# Refining a nanobody against a DUF3168 protein

The target was a DUF3168 domain-containing protein from Lichenihabitans psoromatis, possibly a single domain of it. The site lay mainly on its β-strands and adjoining loops.

Target sequence: MIEPTYALQVAMTAALKAGQGVGAPLFDRVPVTTPDPYVSLGDHRFVPAAADCLDRLGAVHSTLHVFSTAYGSKEARAIAGAIIDRLDHAVIDLGPDWGAIEIAFTGSRIVPEPDGKTSHVVITFTTLLDPA

Starting nanobody: QVQLQESGGGLVQPGGSLRLSCAASGTTIGTKPMGWYRQAPGKERELVASISSVGKTRYAESVEGRFTISRDNVKNTLYLQMNSLKPEDTAMYYCRDLRRNSWGQGTQVTVSS

Backbone model:
């Protein structure tokens, strides 16, 4: 079985970069000195299908992180909103190995950072994979 | 067994319109992501329109503003309204249940002057 998370990451990146983008650069692996705001999108976890009645290969759980040091949380929330708007229920064809998939937004939350200055929004998505 | 049957294709002049239909059986399309693909001679199939499980639509850049995907859950039928047709739209058109590897047999659309 070909591992699905890289193909999904590429597709998500393209969706987030389309048009005027989401208001921040996107990174798979964030460089140590990256200026804010930015989005980290390299966190995907593939979970094999449960033993229930679903006809699925499994799911990919994706976690995106938004960081901003602008006053208050307005910038981080706006970037998060743009991410959710572009990815939630996006239908994407991942090619012959994985076919078409639909991304589902599953939640977001603001996480306090130790410096008291950084707004950090965590955004989660689930993508179900069908059998080949 | 899922079965998808496309209809509504034909020969049309540039600038004309056609509405494709895809009757589905063995599945309920109203809660599934569905799509229309096309394949021109010598080219790979391409997704031209999709409708998500909740009704969110997306279109290929080449057809945006001219094509509209919709579905009728009572008739269990997917539609593609194609307006302002161009010779480049000439292809075999297929509907698909995007969560399954289920394809129809296709309906030919030919746009010629």
């Amino acid at each position: 079985m070909i591992e699905p998370t890289y193909a999904l990451q590429v597709a998500m990146t393209a969706a987030l970069k389309a048009g005027q983008g989401v208001g921040a650069p996107l990174f798979d692996r964030v460089p140590v000195t990256t200026p804010d705001p930015y989005v980290s999108l390299g966190d995907h976890r593939f979970v094999p299908a449960a033993a229930d009645c679903l006809d699925r290969l499994g799911a990919v759980h994706s976690t995106l992180h938004v960081f901003s040091t602008a006053y208050g949380s307005k910038e981080a929330r706006a970037i998060a909103g743009a991410i959710i708007d572009r990815l939630d229920h996006a239908v994407i064809d991942l090619g012959p190995d994985w076919g078409a998939i639909e991304i589902a937004f599953t939640g977001s939350r603001i996480v306090p950072e130790p410096d008291g200055k950084t707004s950090h929004v965590v955004i989660t998505f689930t993508t179900l994979l069908d059998p080949a | 067994q899922v079965q998808l049957q496309e209809s509504g294709g034909g020969l049309v002049q540039p600038g004309g319109s056609l509405r494709l239909s895809c009757a589905a059986s063995g599945t309920t399309i109203g809660t599934k992501p569905m799509g229309w693909y096309r394949q021109a001679p010598g080219k790979e199939r391409e997704l031209v329109a999709s409708i998500s499980s909740v009704g969110k639509t997306r279109y290929a850049e080449s057809v945006e503003g001219r094509f509209t995907i919709s579905r009728d859950n009572v008739k269990n039928t997917l539609y593609l309204q194609m307006n302002s047709l161009k010779p480049e739209d000439t292809a075999m058109y297929y509907c698909r249940d995007l969560r399954r590897n289920s394809w129809g047999q296709g309906t030919q659309v030919t746009v010629s002057s």

Structures and outcomes alike were computed, not measured, with each change judged by how a model rated the predicted interface. Numbering is sequential along each chain, not an antibody scheme.

Initially, the binder's CDR2 met target H89, A90, V91 and E102, its framework met target D93, and its CDR3 reached target A100 and D130. Each design was built on, and compared with, the best so far: the incumbent.

## 1. D97I and L98W

With the CDR3 replacements D97I and L98W, the design outperformed the starting nanobody in silico and became the incumbent. Binder D97 had lacked a steady contact, whereas I97 formed a backbone-to-backbone hydrogen bond with target A100. Binder W98 rested against that alanine, as leucine had. The pose shifted, bringing binder P33 against target E102. A larger nonpolar surface may have suited this patch, though neither replacement was tested alone.

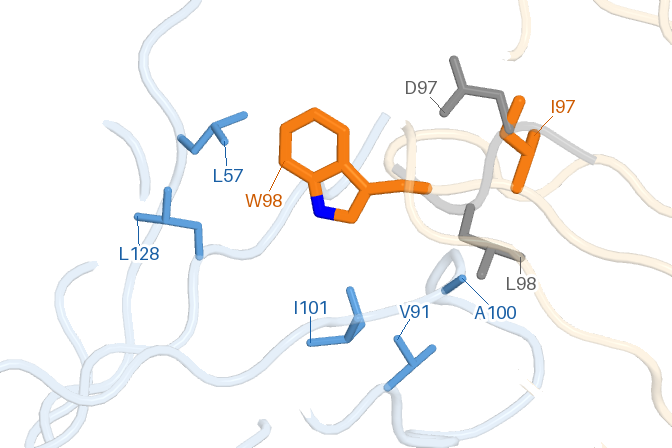
L98W and D97I near target V91, A100 and L128, with old side chains gray, new ones orange and target residues blue. In every panel, a dashed line is a polar contact in that particular model; the text goes by what most predictions agree on, which may be fewer bonds.

## 2. I51S and I97H

Combining I51S in CDR2 with I97H in CDR3 scored above the incumbent, and both were carried forward. Binder residue 51 still only grazed target V91, and H97 kept the backbone bond to target A100. These unchanged contacts did not explain the gain.

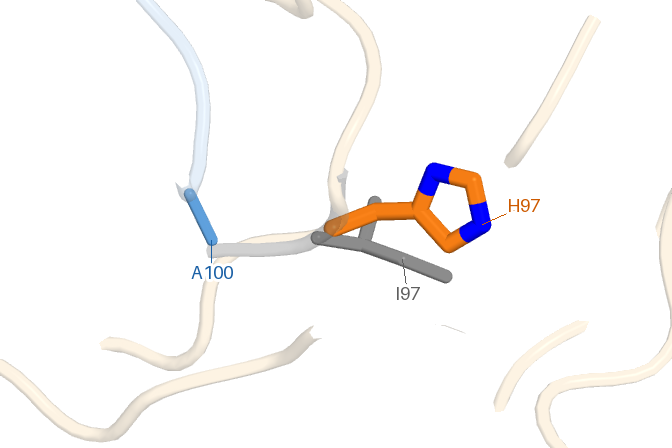
I97H beside target A100.

## 3. S51I and R96W

The reversion S51I, paired with R96W in CDR3, ranked about level with the incumbent, which stayed. Binder R96 had hydrogen-bonded to the backbone of target P96 and W98; tryptophan lay against target V91 and A100 instead. Binder Y37 gained a hydrogen bond to target D93, but H97 lost its bond to target A100, so gains and losses may have cancelled.

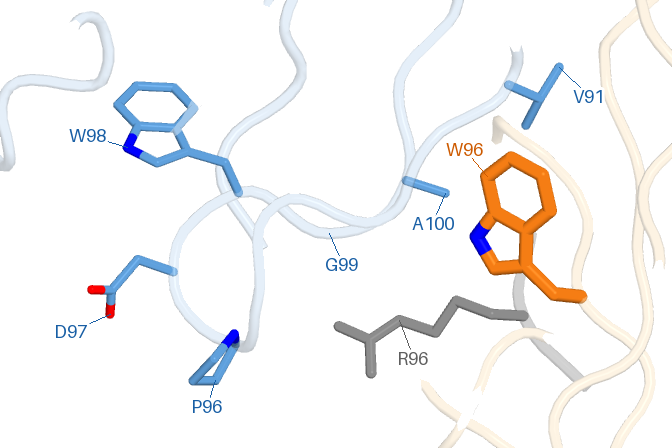
R96W with target V91 and P96 through A100.

## 4. S52R and R58K

Together, S52R and R58K in CDR2 ranked far worse. Binder S52 had sat against target H89, while R58 had contacted target A90 and bonded to the backbone of target R86. The design could not be placed reliably, so crowding by the much longer R52 remained only a possibility.

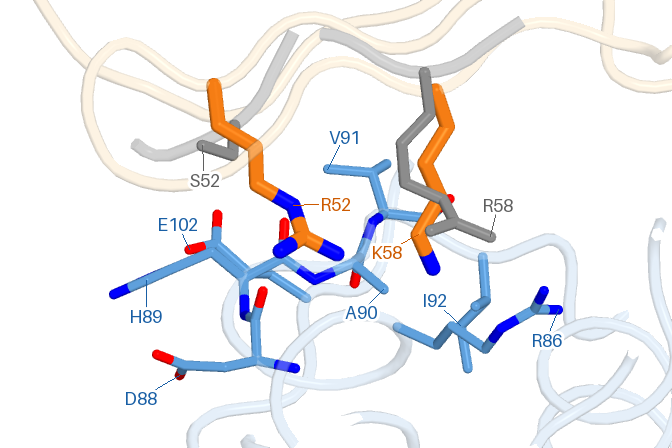
S52R and R58K laid onto the earlier design's pose, near target R86, H89 and A90.

## 5. S53P and W98L

S53P in CDR2 and W98L in CDR3 were expected to hurt greatly. In the incumbent, S53 hydrogen-bonded to target E102 through both backbone and side chain, and binder W98 lay against target L128 and D130. No dependable pose emerged. Proline lacks both an amide hydrogen and a hydroxyl, and leucine covers less surface than tryptophan, so either could have contributed.

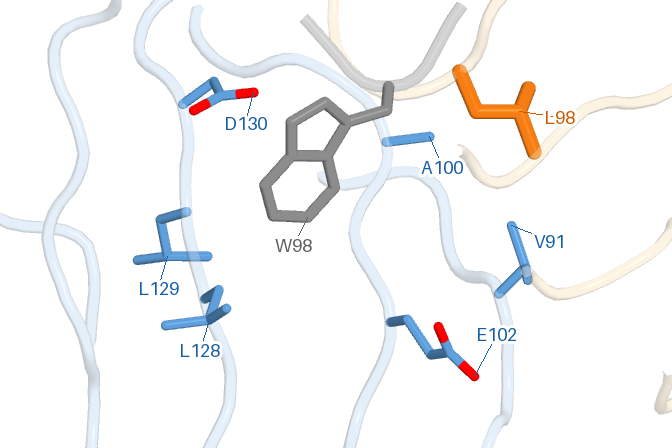
W98L near target A100, L128 and D130.

## 6. S51R and S53A

The CDR2 pair S51R and S53A underperformed badly in silico, leaving the binding geometry uncertain. Alanine removed the hydroxyl that had bonded to target E102. Arginine added bulk and charge where serine had scarcely reached target V91, and might have disturbed the binder's own loop.

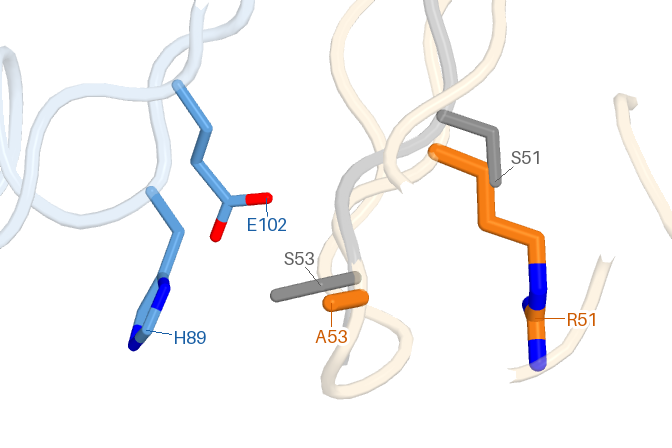
S53A and S51R with target H89 and E102.

## 7. P33T and H97V

A design carrying P33T in CDR1 and H97V in CDR3 scored far below the incumbent. Proline had leaned on target E102; threonine hydrogen-bonded to it and touched target V91. However, the pose shifted, V97 made no steady contact, and binder R96 and R100 lost interactions with target W98. Those CDR3 losses may have outweighed the new bond.

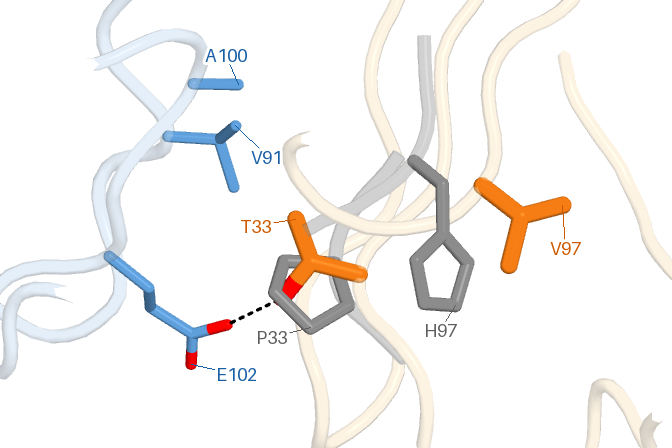
P33T and H97V with target V91, A100 and E102.

## 8. S50T and V54L

With S50T and V54L in CDR2, the nanobody was predicted to bind much more weakly. Binder S50 had contacted target V91, and V54 had contacted target H89. Each replacement added just one carbon, perhaps too much for a close fit, but there was no trustworthy pose to check.

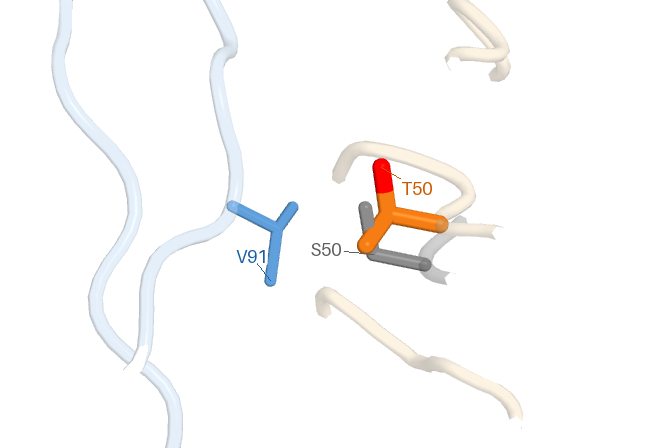
S50T beside target V91.

## 9. H97Y and R100K

The CDR3 replacements H97Y and R100K ranked worse. Tyrosine only brushed target A100, without histidine's backbone bond. Binder R100 had bonded to the backbone of target D97 and lain against target D97, W98 and A132, whereas lysine merely skimmed them. Keeping the charge did not keep the contacts, possibly because lysine lacks arginine's flat, branched hydrogen-bonding group.

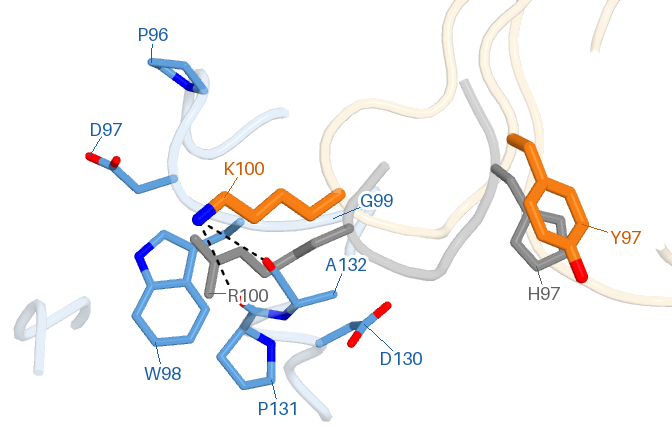
R100K and H97Y near target D97, W98 and A132.

## 10. S53R and V54I

Introducing S53R and V54I into CDR2 left the design scoring far below the incumbent. R53 kept the backbone bond to target E102 and exchanged serine's side-chain hydrogen bond for a salt bridge, while I54 still met target H89. The contacts did not account for the drop, though extra bulk may have carried a cost.

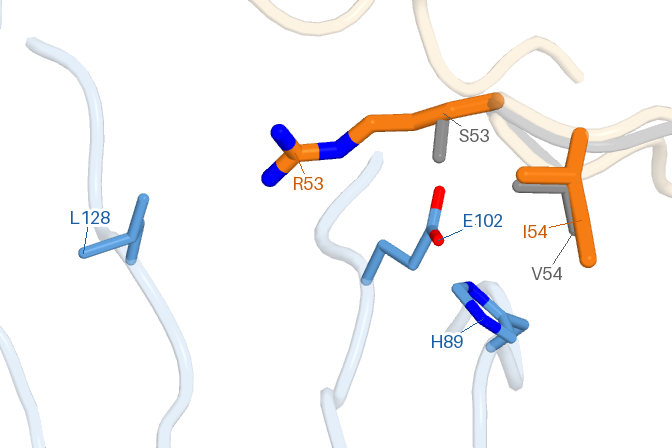
S53R and V54I with target H89, E102 and L128.

## 11. M34L and S52Q

A large loss of affinity was predicted for M34L in CDR1 with S52Q in CDR2. Binder M34 had only marginal contact with target V91 and A100, while S52 sat against target H89. Glutamine might have been too long, or leucine might have altered the binder's core; the pose was too uncertain to tell.

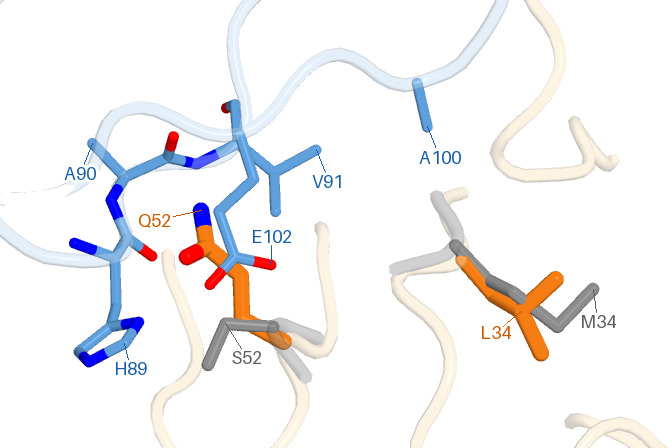
S52Q and M34L laid onto the earlier design's pose, near target H89, V91 and A100.

## 12. S52N and R96V

S52N in CDR2 with R96V in CDR3 ranked far worse. Asparagine stayed against target H89 and added a bond to its backbone, but binder K56 lost its bond to the backbone of target D85. Valine touched target G99 and A100 without arginine's hydrogen bonds. One new bond apparently did not compensate for the disturbances elsewhere.

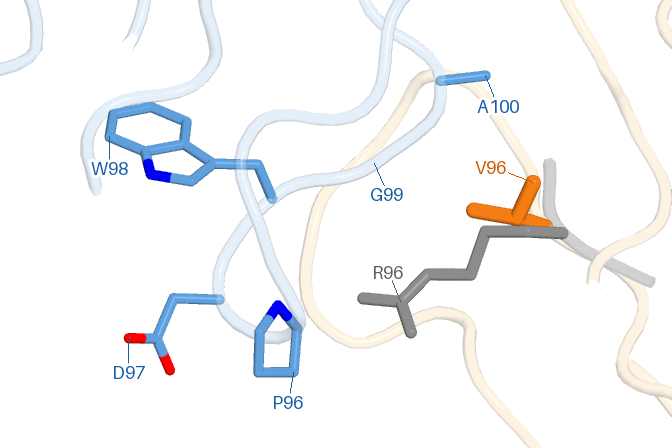
R96V beside target P96 through A100.

## 13. H97A and R100G

Trimming CDR3 side chains with H97A and R100G was expected to hurt. Alanine preserved the backbone bond to target A100. Glycine gave up arginine's hold on target D97 and W98, although binder N101 gained contact with target A132. The missing arginine or a more flexible loop could have explained the decline.

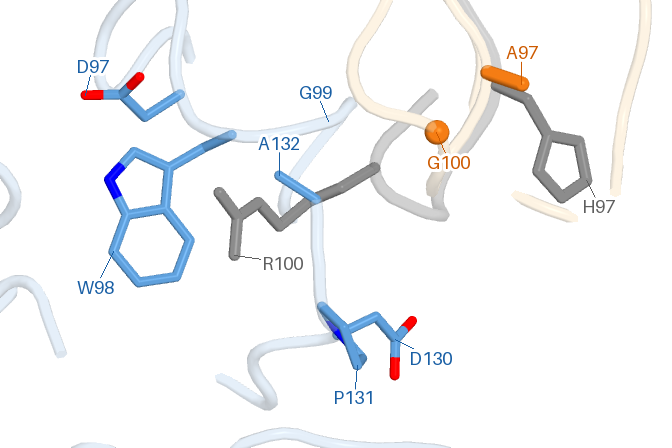
R100G and H97A near target D97, W98 and A132.

## 14. R99K and R100G

Pairing R99K with R100G in CDR3 underperformed the incumbent by a wide margin in silico. Binder residue 99 made only glancing contacts before and after. Glycine again surrendered the bond to target D97, and this time binder H97 also lost its bond to target A100, suggesting a more broadly loosened loop.

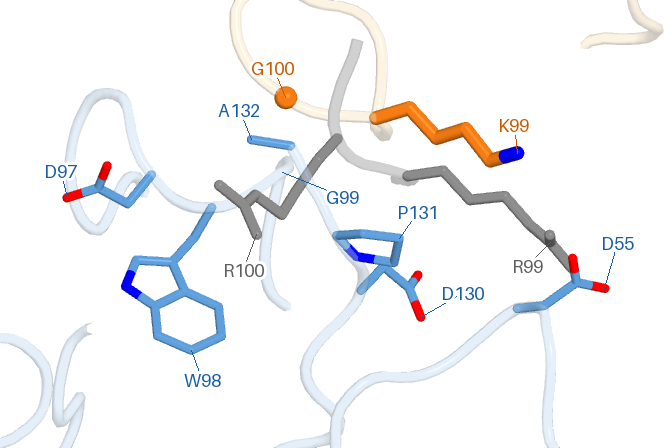
R100G and R99K near target D55, D97, W98 and D130.

## 15. S52T and W98L

The design combining S52T in CDR2 with W98L in CDR3 scored far below the incumbent and yielded no reliable pose. Threonine added a branch where serine had met target H89, and leucine removed the broad ring from target L128 and D130. Either change might have spoiled the fit.

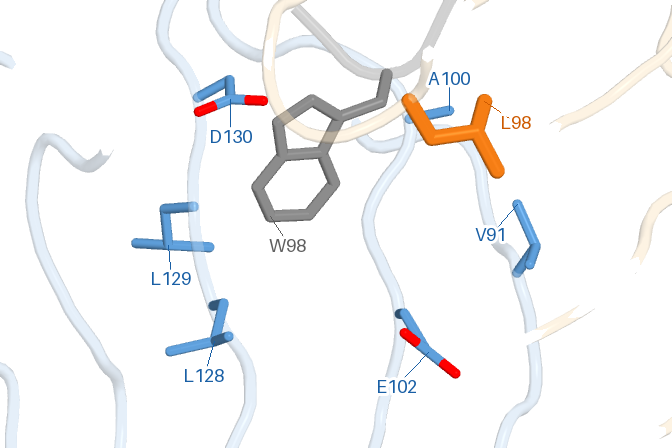
W98L with target L128, L129 and D130.

## 16. R58Q and R96P

R58Q in CDR2 and R96P in CDR3 made little difference to the ranking and were not kept. Glutamine retained contact with target A90 but lost the bond to target R86, and proline made no steady contact. A new salt bridge between binder R99 and target D55 may have compensated.

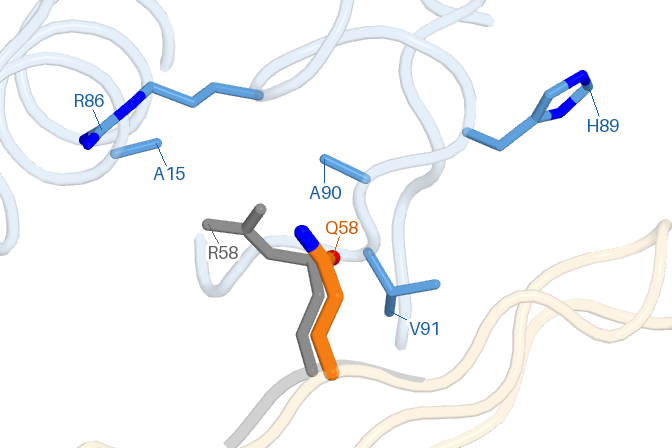
R58Q near target R86, H89 and A90.

## 17. R96W and H97I

With R96W and H97I in CDR3, the design ranked far better and became the incumbent. Tryptophan traded arginine's hydrogen bonds for nonpolar contact with target V91 and A100, while I97 had no steady target contact. In the shifted pose, binder Y37 bonded to target D93 and S50 to the backbone of target V91. Binder R58 lost its bond to target R86 but reached target I92. R96W had brought no net gain alongside I51 and H97 in design 3, so its value probably depended on the surrounding binder residues.

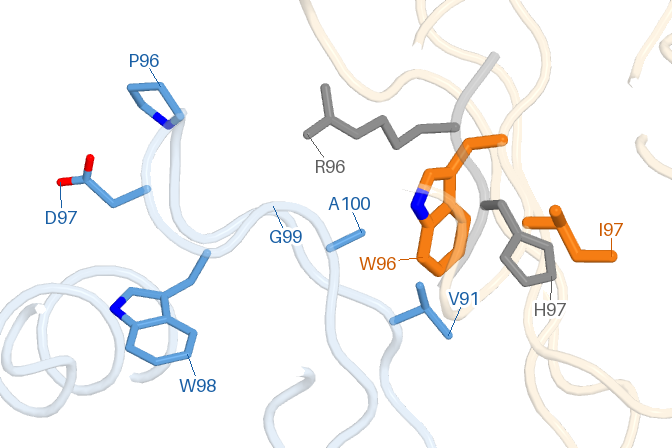
R96W and H97I with target V91 and P96 through A100.

## The resulting nanobody

Design 17 was the overall best, carrying I51S, R96W, D97I and L98W relative to the start. It ranked far better than the starting nanobody, with a confidently predicted interface.

Final sequence: QVQLQESGGGLVQPGGSLRLSCAASGTTIGTKPMGWYRQAPGKERELVASSSSVGKTRYAESVEGRFTISRDNVKNTLYLQMNSLKPEDTAMYYCWIWRRNSWGQGTQVTVSS

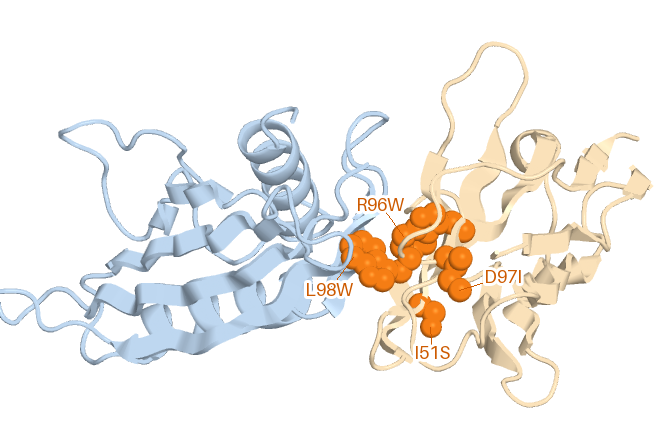
The whole final complex, with the target pale blue, the binder pale orange and side chains differing from the start as orange spheres.

## What this target wants from a binder

The predictions favored large aromatic side chains in CDR3: binder W96 over target V91 and A100, and binder W98 against target L57, I101, L129 and D130. Beside them, positively charged R99 paired with target D130. The backbone bond from binder position 97 was dispensable in this pose.

In CDR2, they favored compact residues: S50 at target V91, S52 and V54 at target H89, and S53 hydrogen-bonding to target E102. Binder K56 and R58 added bonds to the target's backbone, P33 rested on target E102, and framework Y37 and L47 met target D93.

The predictions argued against enlarging binder positions 50, 52 or 54, replacing S53 or R100, or returning W98 to leucine. All those replacements came in pairs, so individual blame remained uncertain. Even with an added salt bridge or hydrogen bond, designs that enlarged the small CDR2 residues ranked far worse.